Q: The target is acylphosphatase from Rhodopseudomonas palustris: MSTTIRQVMVRGRVQGVGYRAWLAMTAEAQGLEGWVRNRRDGSVEALLAGRETVVAEMISRCRTGPSAAHVDEVIVEEAGQDALNLRYAGERFSILSTL

The starting minibinder is: SRLSPRHQSRLYLLVYKYLFAALRGDREAMREVAEEIREVLREAGFEGEARPVFRIIYRYLRENPNFTEEQIEKEADKIMAEVEELLERAR

A model of the two together, with the target as the first chain:
């Protein structure tokens, strides 16, 4: 049983369309840990941690997003356990301040 | 805002979840999310404002009973703006 951690950058019309809330809700429902935040360049950044197959499925969903979003690109990179430390204390999945 | 960034983000997510549950007619999910909303308000020091906060939420649902999934974010934004104004006045 291995834990996969991925950093995900989502580009497109993805801010102001409920993307962060949708991502947090969807990831939490699948038992994933991590966080999501807006970036000042207009992208949405997320960290997804959990079982490899569940993380992969969530990333696939990120390519569509909520109905109001228009996703142009999803970039995925490996991340380390320390990236999870950005979460707020006591939260398995956090929405972080815009970076 | 009178809410910390953490509480603001969490409350926004919960309002979004509440609207999503309402859209699906999932009353059990609505009750569970409502309890989480009360919890966030308590943690943020606004336990006494829970009833007025829900009055706002219910008014938006009553006034737009046929909102769509595409509209959830817009409705959540409207609700949060009014809730934040309410909480500003509470102090």
């Amino acid at each position: 049983m291995s834990t996969t951690i991925r950093q995900v950058m989502v580009r497109g019309r993805v801010q102001g369309v409920g993307y962060r809330a949708w991502l947090a809700m969807t990831a939490e429902a699948q038992g994933l840990e991590g966080w999501v935040r807006n970036r000042r360049d207009g992208s949405v950044e997320a960290l997804l941690a959990g079982r490899e197959t569940v993380v992969a499925e969530m990333i696939s969903r990120c390519r569509t997003g909520p109905s109001a979003a228009h996703v142009d690109e999803v970039i995925v990179e490996e991340a380390g356990q320390d990236a999870l430390n950005l979460r707020y204390a006591g939260e398995r999945f956090s929405i972080l301040s815009t970076l | 805002s009178r809410l910390s960034p953490r509480h603001q983000s969490r409350l926004y997510l919960l309002v979004y979840k509440y609207l999503f549950a309402a859209l699906r007619g999932d009353r059990e999910a609505m009750r569970e999310v409502a309890e989480e909303i009360r919890e966030v308000l308590r943690e943020a020091g606004f336990e006494g404002e829970a009833r007025p906060v829900f009055r706002i939420i219910y008014r938006y649902l009553r006034e737009n009973p046929n909102f769509t999934e595409e509209q959830i974010e817009k409705e959540a934004d409207k609700i949060m703006a009014e809730v934040e104004e309410l909480l500003e006045r509470a102090r």

A: Every structure and outcome here is a prediction, as none of these binders has been made or tested.

Q: How do the binder edits glutamine 8 to alanine, tyrosine 16 to phenylalanine and phenylalanine 67 to isoleucine rate for affinity: positive, negative or null?

A: Negative, by prediction. Of these positions, only Tyr16 starts with steady contacts, against the target's Ala21, Trp22 and Met25. The candidate has no reliable pose, so the cause is unclear.

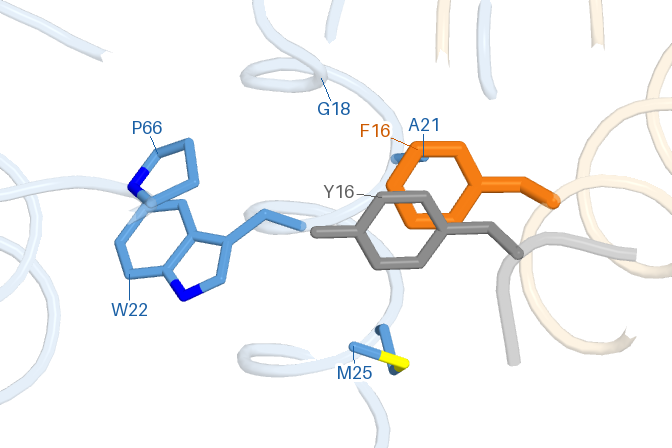
Tyrosine 16 (gray) to phenylalanine (orange), with target residues including Ala21, Trp22 and Met25 in blue. In every panel, a dashed line is a polar contact in that particular model; a bond that most other predictions lack is treated as absent in the text.

Q: Assume serine 9 to histidine, tyrosine 16 to phenylalanine, phenylalanine 20 to histidine and valine 33 to isoleucine. Is binding predicted to drop?

A: Yes, it is predicted to drop, and the docking becomes uncertain. The incumbent's Ser9 rests on target Ile95, and its Phe20 on target Met25. Histidine may be too bulky for the first spot and too polar for the second.

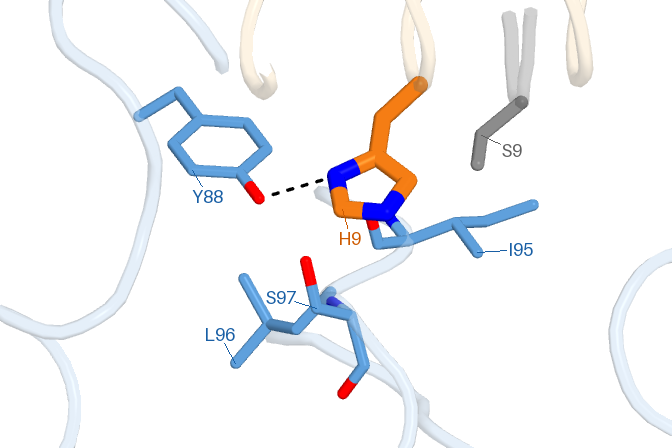
Serine 9 to histidine, with target Tyr88, Ile95 and Ser97.

Q: Do arginine 10 to asparagine, tyrosine 16 to serine, phenylalanine 20 to aspartate and glutamate 70 to leucine gain affinity?

A: No, predicted affinity falls sharply, with no dependable pose. Asparagine cannot keep Arg10's salt bridges to target Glu28 and Glu91, and replacing two rings with small polar groups probably uncovers target Met25.

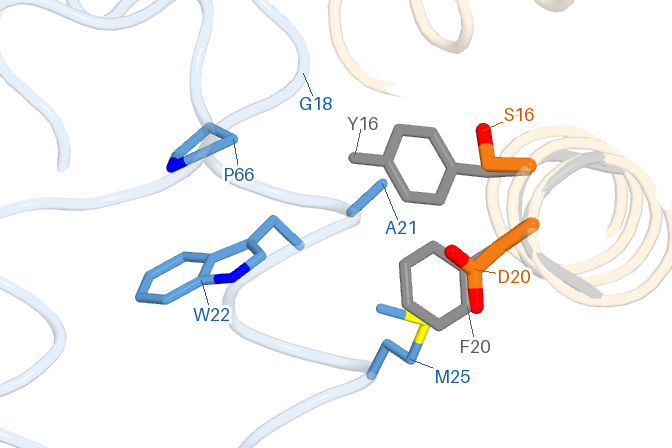
Tyrosine 16 to serine and phenylalanine 20 to aspartate, laid onto the incumbent's pose, with target Ala21, Trp22 and Met25.

Q: Is binding lower or higher after serine 9 to alanine, lysine 17 to methionine and glutamate 69 to leucine?

A: Lower, as modelled. The incumbent's Lys17 lies against target Met25 and pairs with target Glu28. Methionine could preserve the packing but not the charge pairing, though no clear pose confirms that explanation.

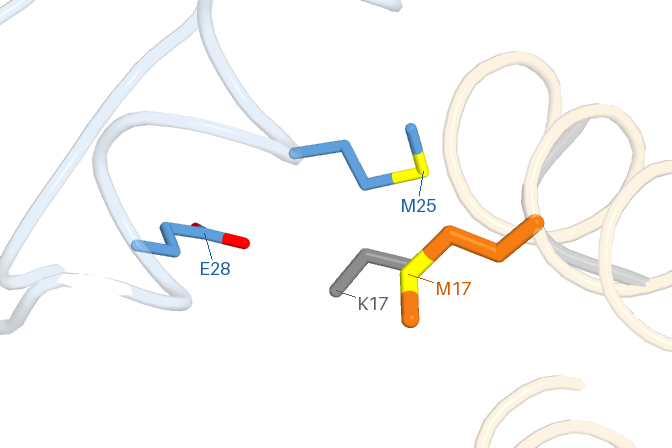
Lysine 17 to methionine, laid onto the incumbent's pose, with target Met25 and Glu28.

Q: Rate proline 5 to glutamate, lysine 74 to glutamate and glutamate 75 to histidine for affinity.

A: Positive, by prediction, and this candidate becomes the incumbent. In the binder's first helix, Pro5 only grazes target Ser97, whereas Glu5 settles against it and forms a hydrogen bond. That is the likeliest contributor, since binder positions 74 and 75 have no steady contact before or after, but the edits are not separated.

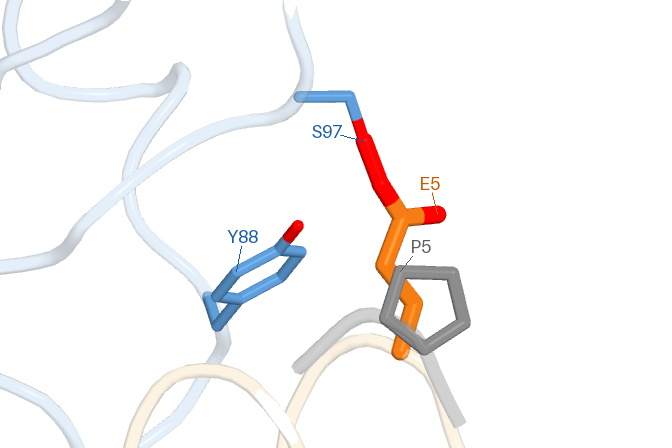
Proline 5 to glutamate, with target Tyr88 and Ser97.

Q: Suppose glutamate 5 to proline, glutamine 8 to glutamate, arginine 31 to glutamate and glutamate 36 to arginine. Should binding drop?

A: Yes, a steep drop is predicted, with no settled pose. Proline cannot make Glu5's side-chain hydrogen bond to target Ser97. The other edits alter charges at positions without steady contacts and might matter indirectly.

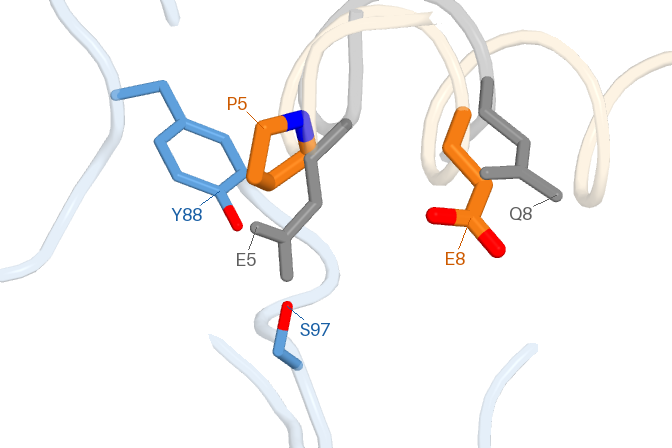
Glutamate 5 to proline and glutamine 8 to glutamate, with target Tyr88 and Ser97.

Q: Is there an affinity gain from serine 9 to methionine, arginine 10 to leucine and lysine 17 to phenylalanine?

A: No, computed affinity is much reduced, and the binder's placement is uncertain. Its Arg10 and Lys17 both form salt bridges with target Glu28 in the incumbent. Hydrophobic replacements would leave that acid unpartnered.

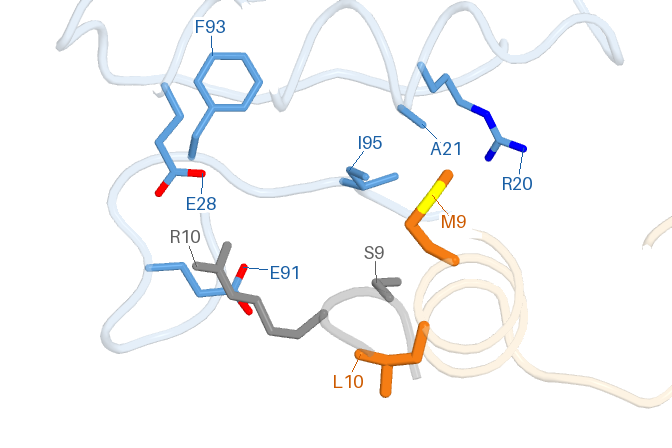
Serine 9 to methionine and arginine 10 to leucine, with target Glu28, Glu91, Phe93 and Ile95.

Q: Does binding end up lower or higher with tyrosine 16 to leucine, phenylalanine 20 to alanine, phenylalanine 46 to leucine and glutamate 74 to aspartate?

A: Far lower, in the prediction. The incumbent's rings at 16 and 20 together cover target Ala21 and Met25, while the other two positions make no steady contact. Smaller side chains may cover that patch poorly, though no trustworthy pose emerges.

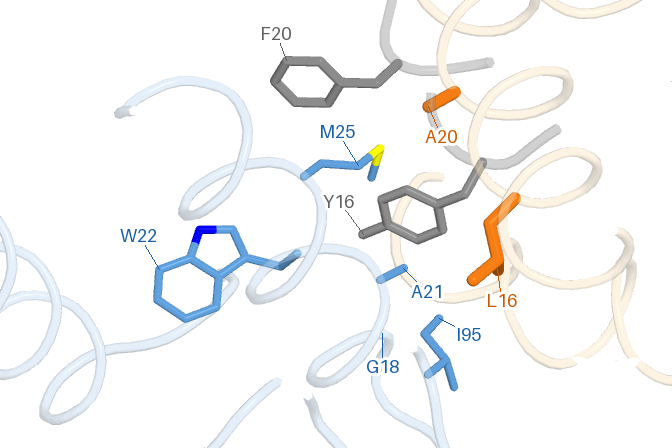
Tyrosine 16 to leucine and phenylalanine 20 to alanine, with target Ala21, Trp22 and Met25.

Q: Positive, negative or null: tyrosine 16 to leucine, lysine 17 to phenylalanine and phenylalanine 20 to alanine?

A: Strongly negative, as computed, again without a clear pose. All three original residues touch target Met25. A new ring at 17 does not rescue the loss of the other two, and it forfeits the salt bridge to target Glu28.

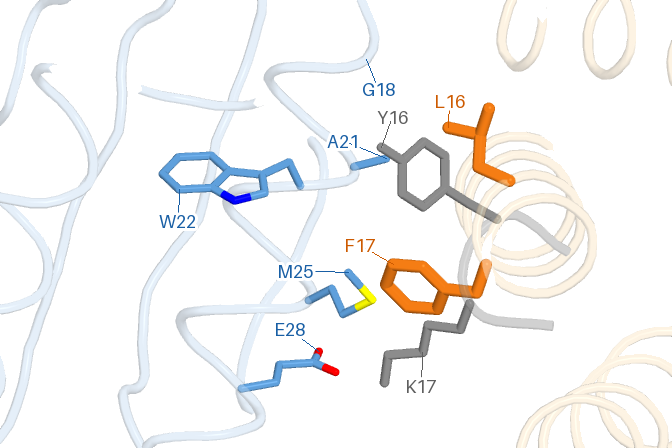
Tyrosine 16 to leucine and lysine 17 to phenylalanine, with target Ala21, Met25 and Glu28.

Q: Assume serine 9 to glycine, phenylalanine 20 to tyrosine and phenylalanine 67 to isoleucine. Is a drop expected?

A: No, binding is predicted to rise, making this the incumbent. Gly9 only brushes target Ile95, where Ser9 packs, and binder Tyr12 now leans on Ile95, perhaps using the freed space. Tyr20 keeps a ring on target Met25, and binder position 67 still has no steady contact. The gain comes despite binder Glu73 losing a hydrogen bond to the backbone of target Gly18.

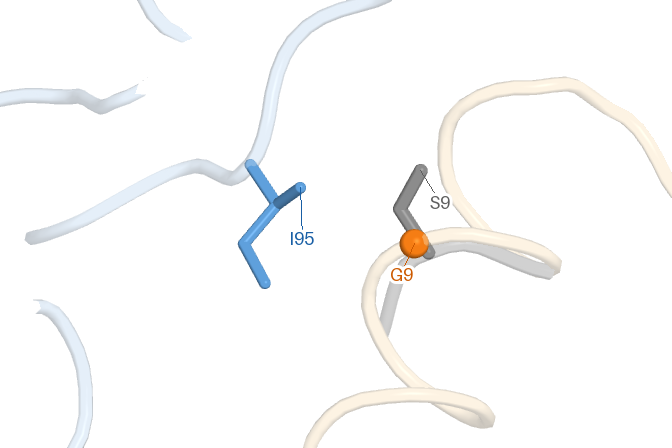
Serine 9 to glycine, with target Ile95.

Q: Do arginine 10 to histidine, glutamate 69 to histidine and glutamate 70 to tryptophan improve affinity?

A: No, modelled affinity falls heavily, and the pose is unresolved. Histidine, shorter and mostly neutral, is unlikely to keep Arg10's salt bridge to target Glu28. In the fourth helix, the incumbent's Glu70 sits against target Ser67 and Ala68 and hydrogen-bonds to the serine, a fit that tryptophan may disrupt.

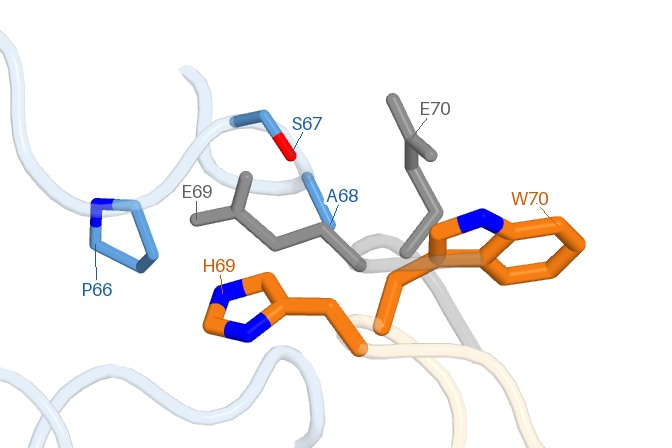
Glutamate 70 to tryptophan and glutamate 69 to histidine, with target Pro66, Ser67 and Ala68.

Q: Is binding lower or higher after glutamate 5 to glycine, arginine 6 to threonine, glycine 9 to serine and glutamate 70 to lysine?

A: Much lower, by prediction, with no reliable docking. The incumbent's Arg6 rests on target Tyr88 and forms a salt bridge with target Glu91, which threonine cannot do. The hydrogen bonds from Glu5 and Glu70 to target Ser97 and Ser67 are also at risk, so several losses may add up.

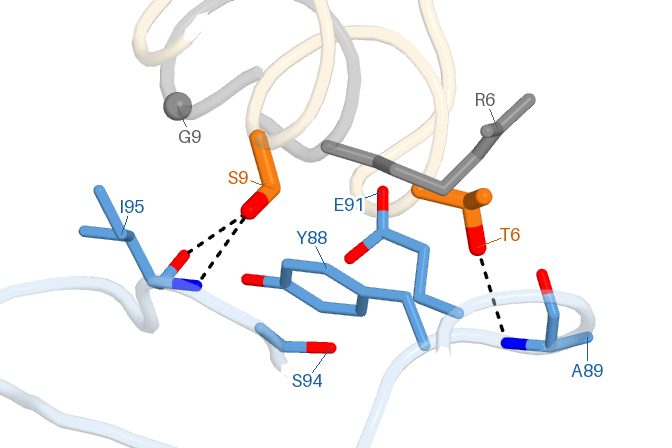
Arginine 6 to threonine and glycine 9 to serine, with target Tyr88, Glu91 and Ile95.

Q: How do serine 4 to glutamate, glutamate 5 to proline and tyrosine 16 to phenylalanine rate?

A: Strongly negative for predicted affinity. Pro5 merely skims target Tyr88 and Ser97, without Glu5's hydrogen bond, and binder Arg6 loses its packing and salt bridge with target Glu91. The ring at 16 stays on target Ala21 and trades Gly18 for Met25, while Glu4 makes no steady contact. The lost polar links seem the likelier cause.

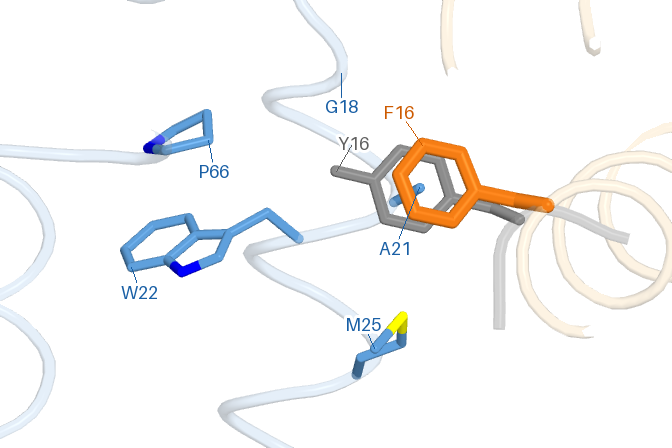
Tyrosine 16 to phenylalanine, with target Gly18, Ala21 and Met25.

Q: Suppose arginine 2 to proline, tyrosine 16 to phenylalanine, glutamate 43 to arginine and aspartate 77 to asparagine. Is binding predicted to drop?

A: No, it is predicted to rise greatly, and this candidate becomes the incumbent. Phe16 keeps Tyr16's contact with target Ala21 but not Gly18. Binder Arg6 stops packing against target Glu91, retains that salt bridge and gains a hydrogen bond to the backbone of target Ala89. The other edited positions have no steady contacts. This does not fully explain so large a gain, and Phe16 also appears in losing candidates, so it cannot take sole credit.

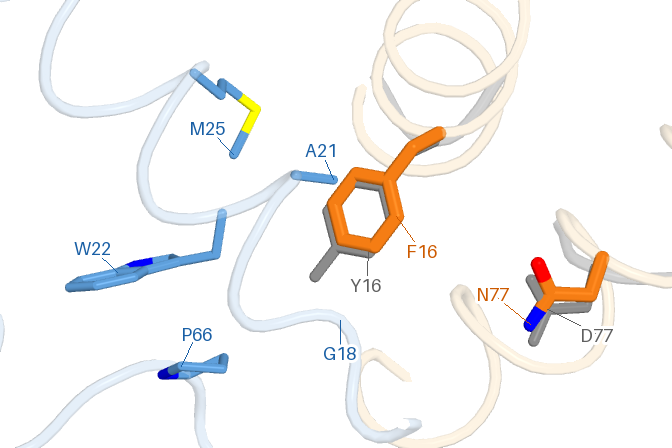
Tyrosine 16 to phenylalanine and aspartate 77 to asparagine, with target Gly18, Ala21 and Trp22.

Q: Are glutamate 5 to leucine, arginine 10 to phenylalanine and glutamate 69 to aspartate a gain for affinity?

A: No, a large loss is predicted, with no firm pose. The incumbent's Arg10 bridges target Glu28 and Glu91 and hydrogen-bonds to the backbone of target Phe93. A phenyl ring can do neither, nor can leucine replace Glu5's bond to target Ser97.

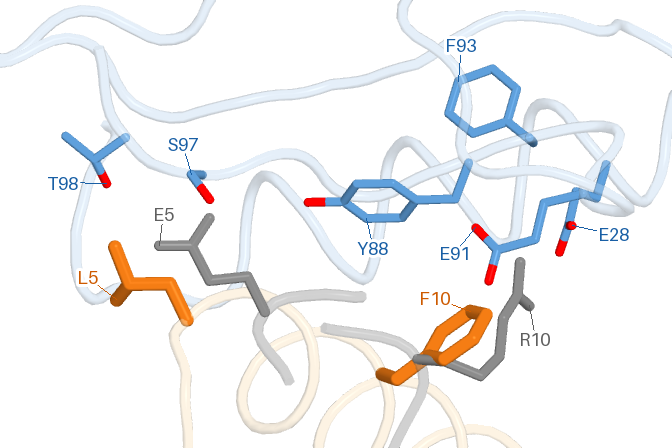
Arginine 10 to phenylalanine and glutamate 5 to leucine, with target Glu28, Glu91, Phe93 and Ser97.

Q: Is binding lower or higher with glutamate 5 to arginine, glycine 9 to arginine and tyrosine 20 to alanine?

A: Far lower, as modelled, and the placement is uncertain. Arginine may disturb the bond from position 5 to target Ser97 and crowd target Ile95 from position 9. Alanine removes the ring lying on target Met25.

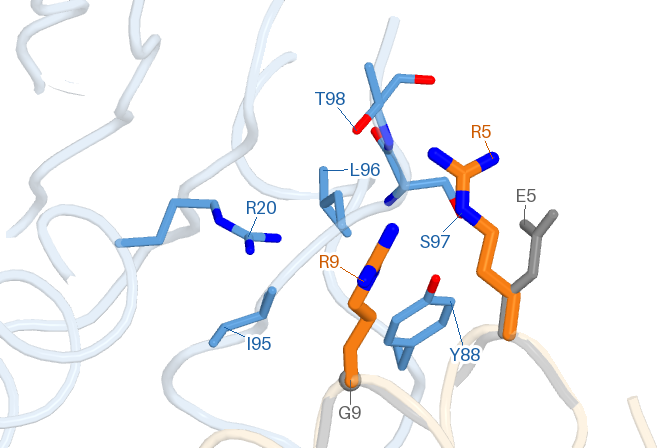
Glycine 9 to arginine and glutamate 5 to arginine, laid onto the incumbent's pose, with target Tyr88, Ile95 and Ser97.

Q: Which design is best overall?

A: The present incumbent, predicted to bind far better than the start, with a confidently modelled interface. It carries Glu5, Glu74 and His75 from one candidate, Gly9, Tyr20 and Ile67 from another, and Pro2, Phe16, Arg43 and Asn77 from a third.

Its sequence is: SPLSERHQGRLYLLVFKYLYAALRGDREAMREVAEEIREVLRRAGFEGEARPVFRIIYRYLRENPNITEEQIEEHANKIMAEVEELLERAR

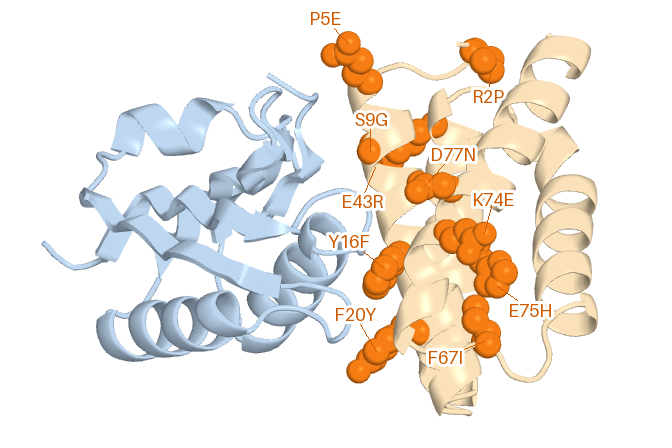
The final complex, with the target pale blue, the binder pale orange and side chains that differ from the start as orange spheres.

Q: What does this target want from a binder?

A: The predictions favor a first helix that combines charge pairing with hydrophobic cover. Long, positive side chains, Arg6, Arg10 and Lys17, meet the target's Glu28 and Glu91, and both arginines also bond to its backbone. The binder's Tyr12 and Leu13 cover target Ala21 and Ile95, while aromatic rings at 16 and 20 lie on target Ala21 and Met25. Glycine appears to suit position 9. Glutamates at 5 and 70 hydrogen-bond to target Ser97 and Ser67, and Glu73 rests on the target loop from Gly16 to Gly18.

Because the edits come in groups, each preference is an inference. The predictions disfavor candidates that remove those positive charges, swap the rings at 16 and 20 for smaller side chains, put bulk at 9, or give up the glutamates at 5 and 70.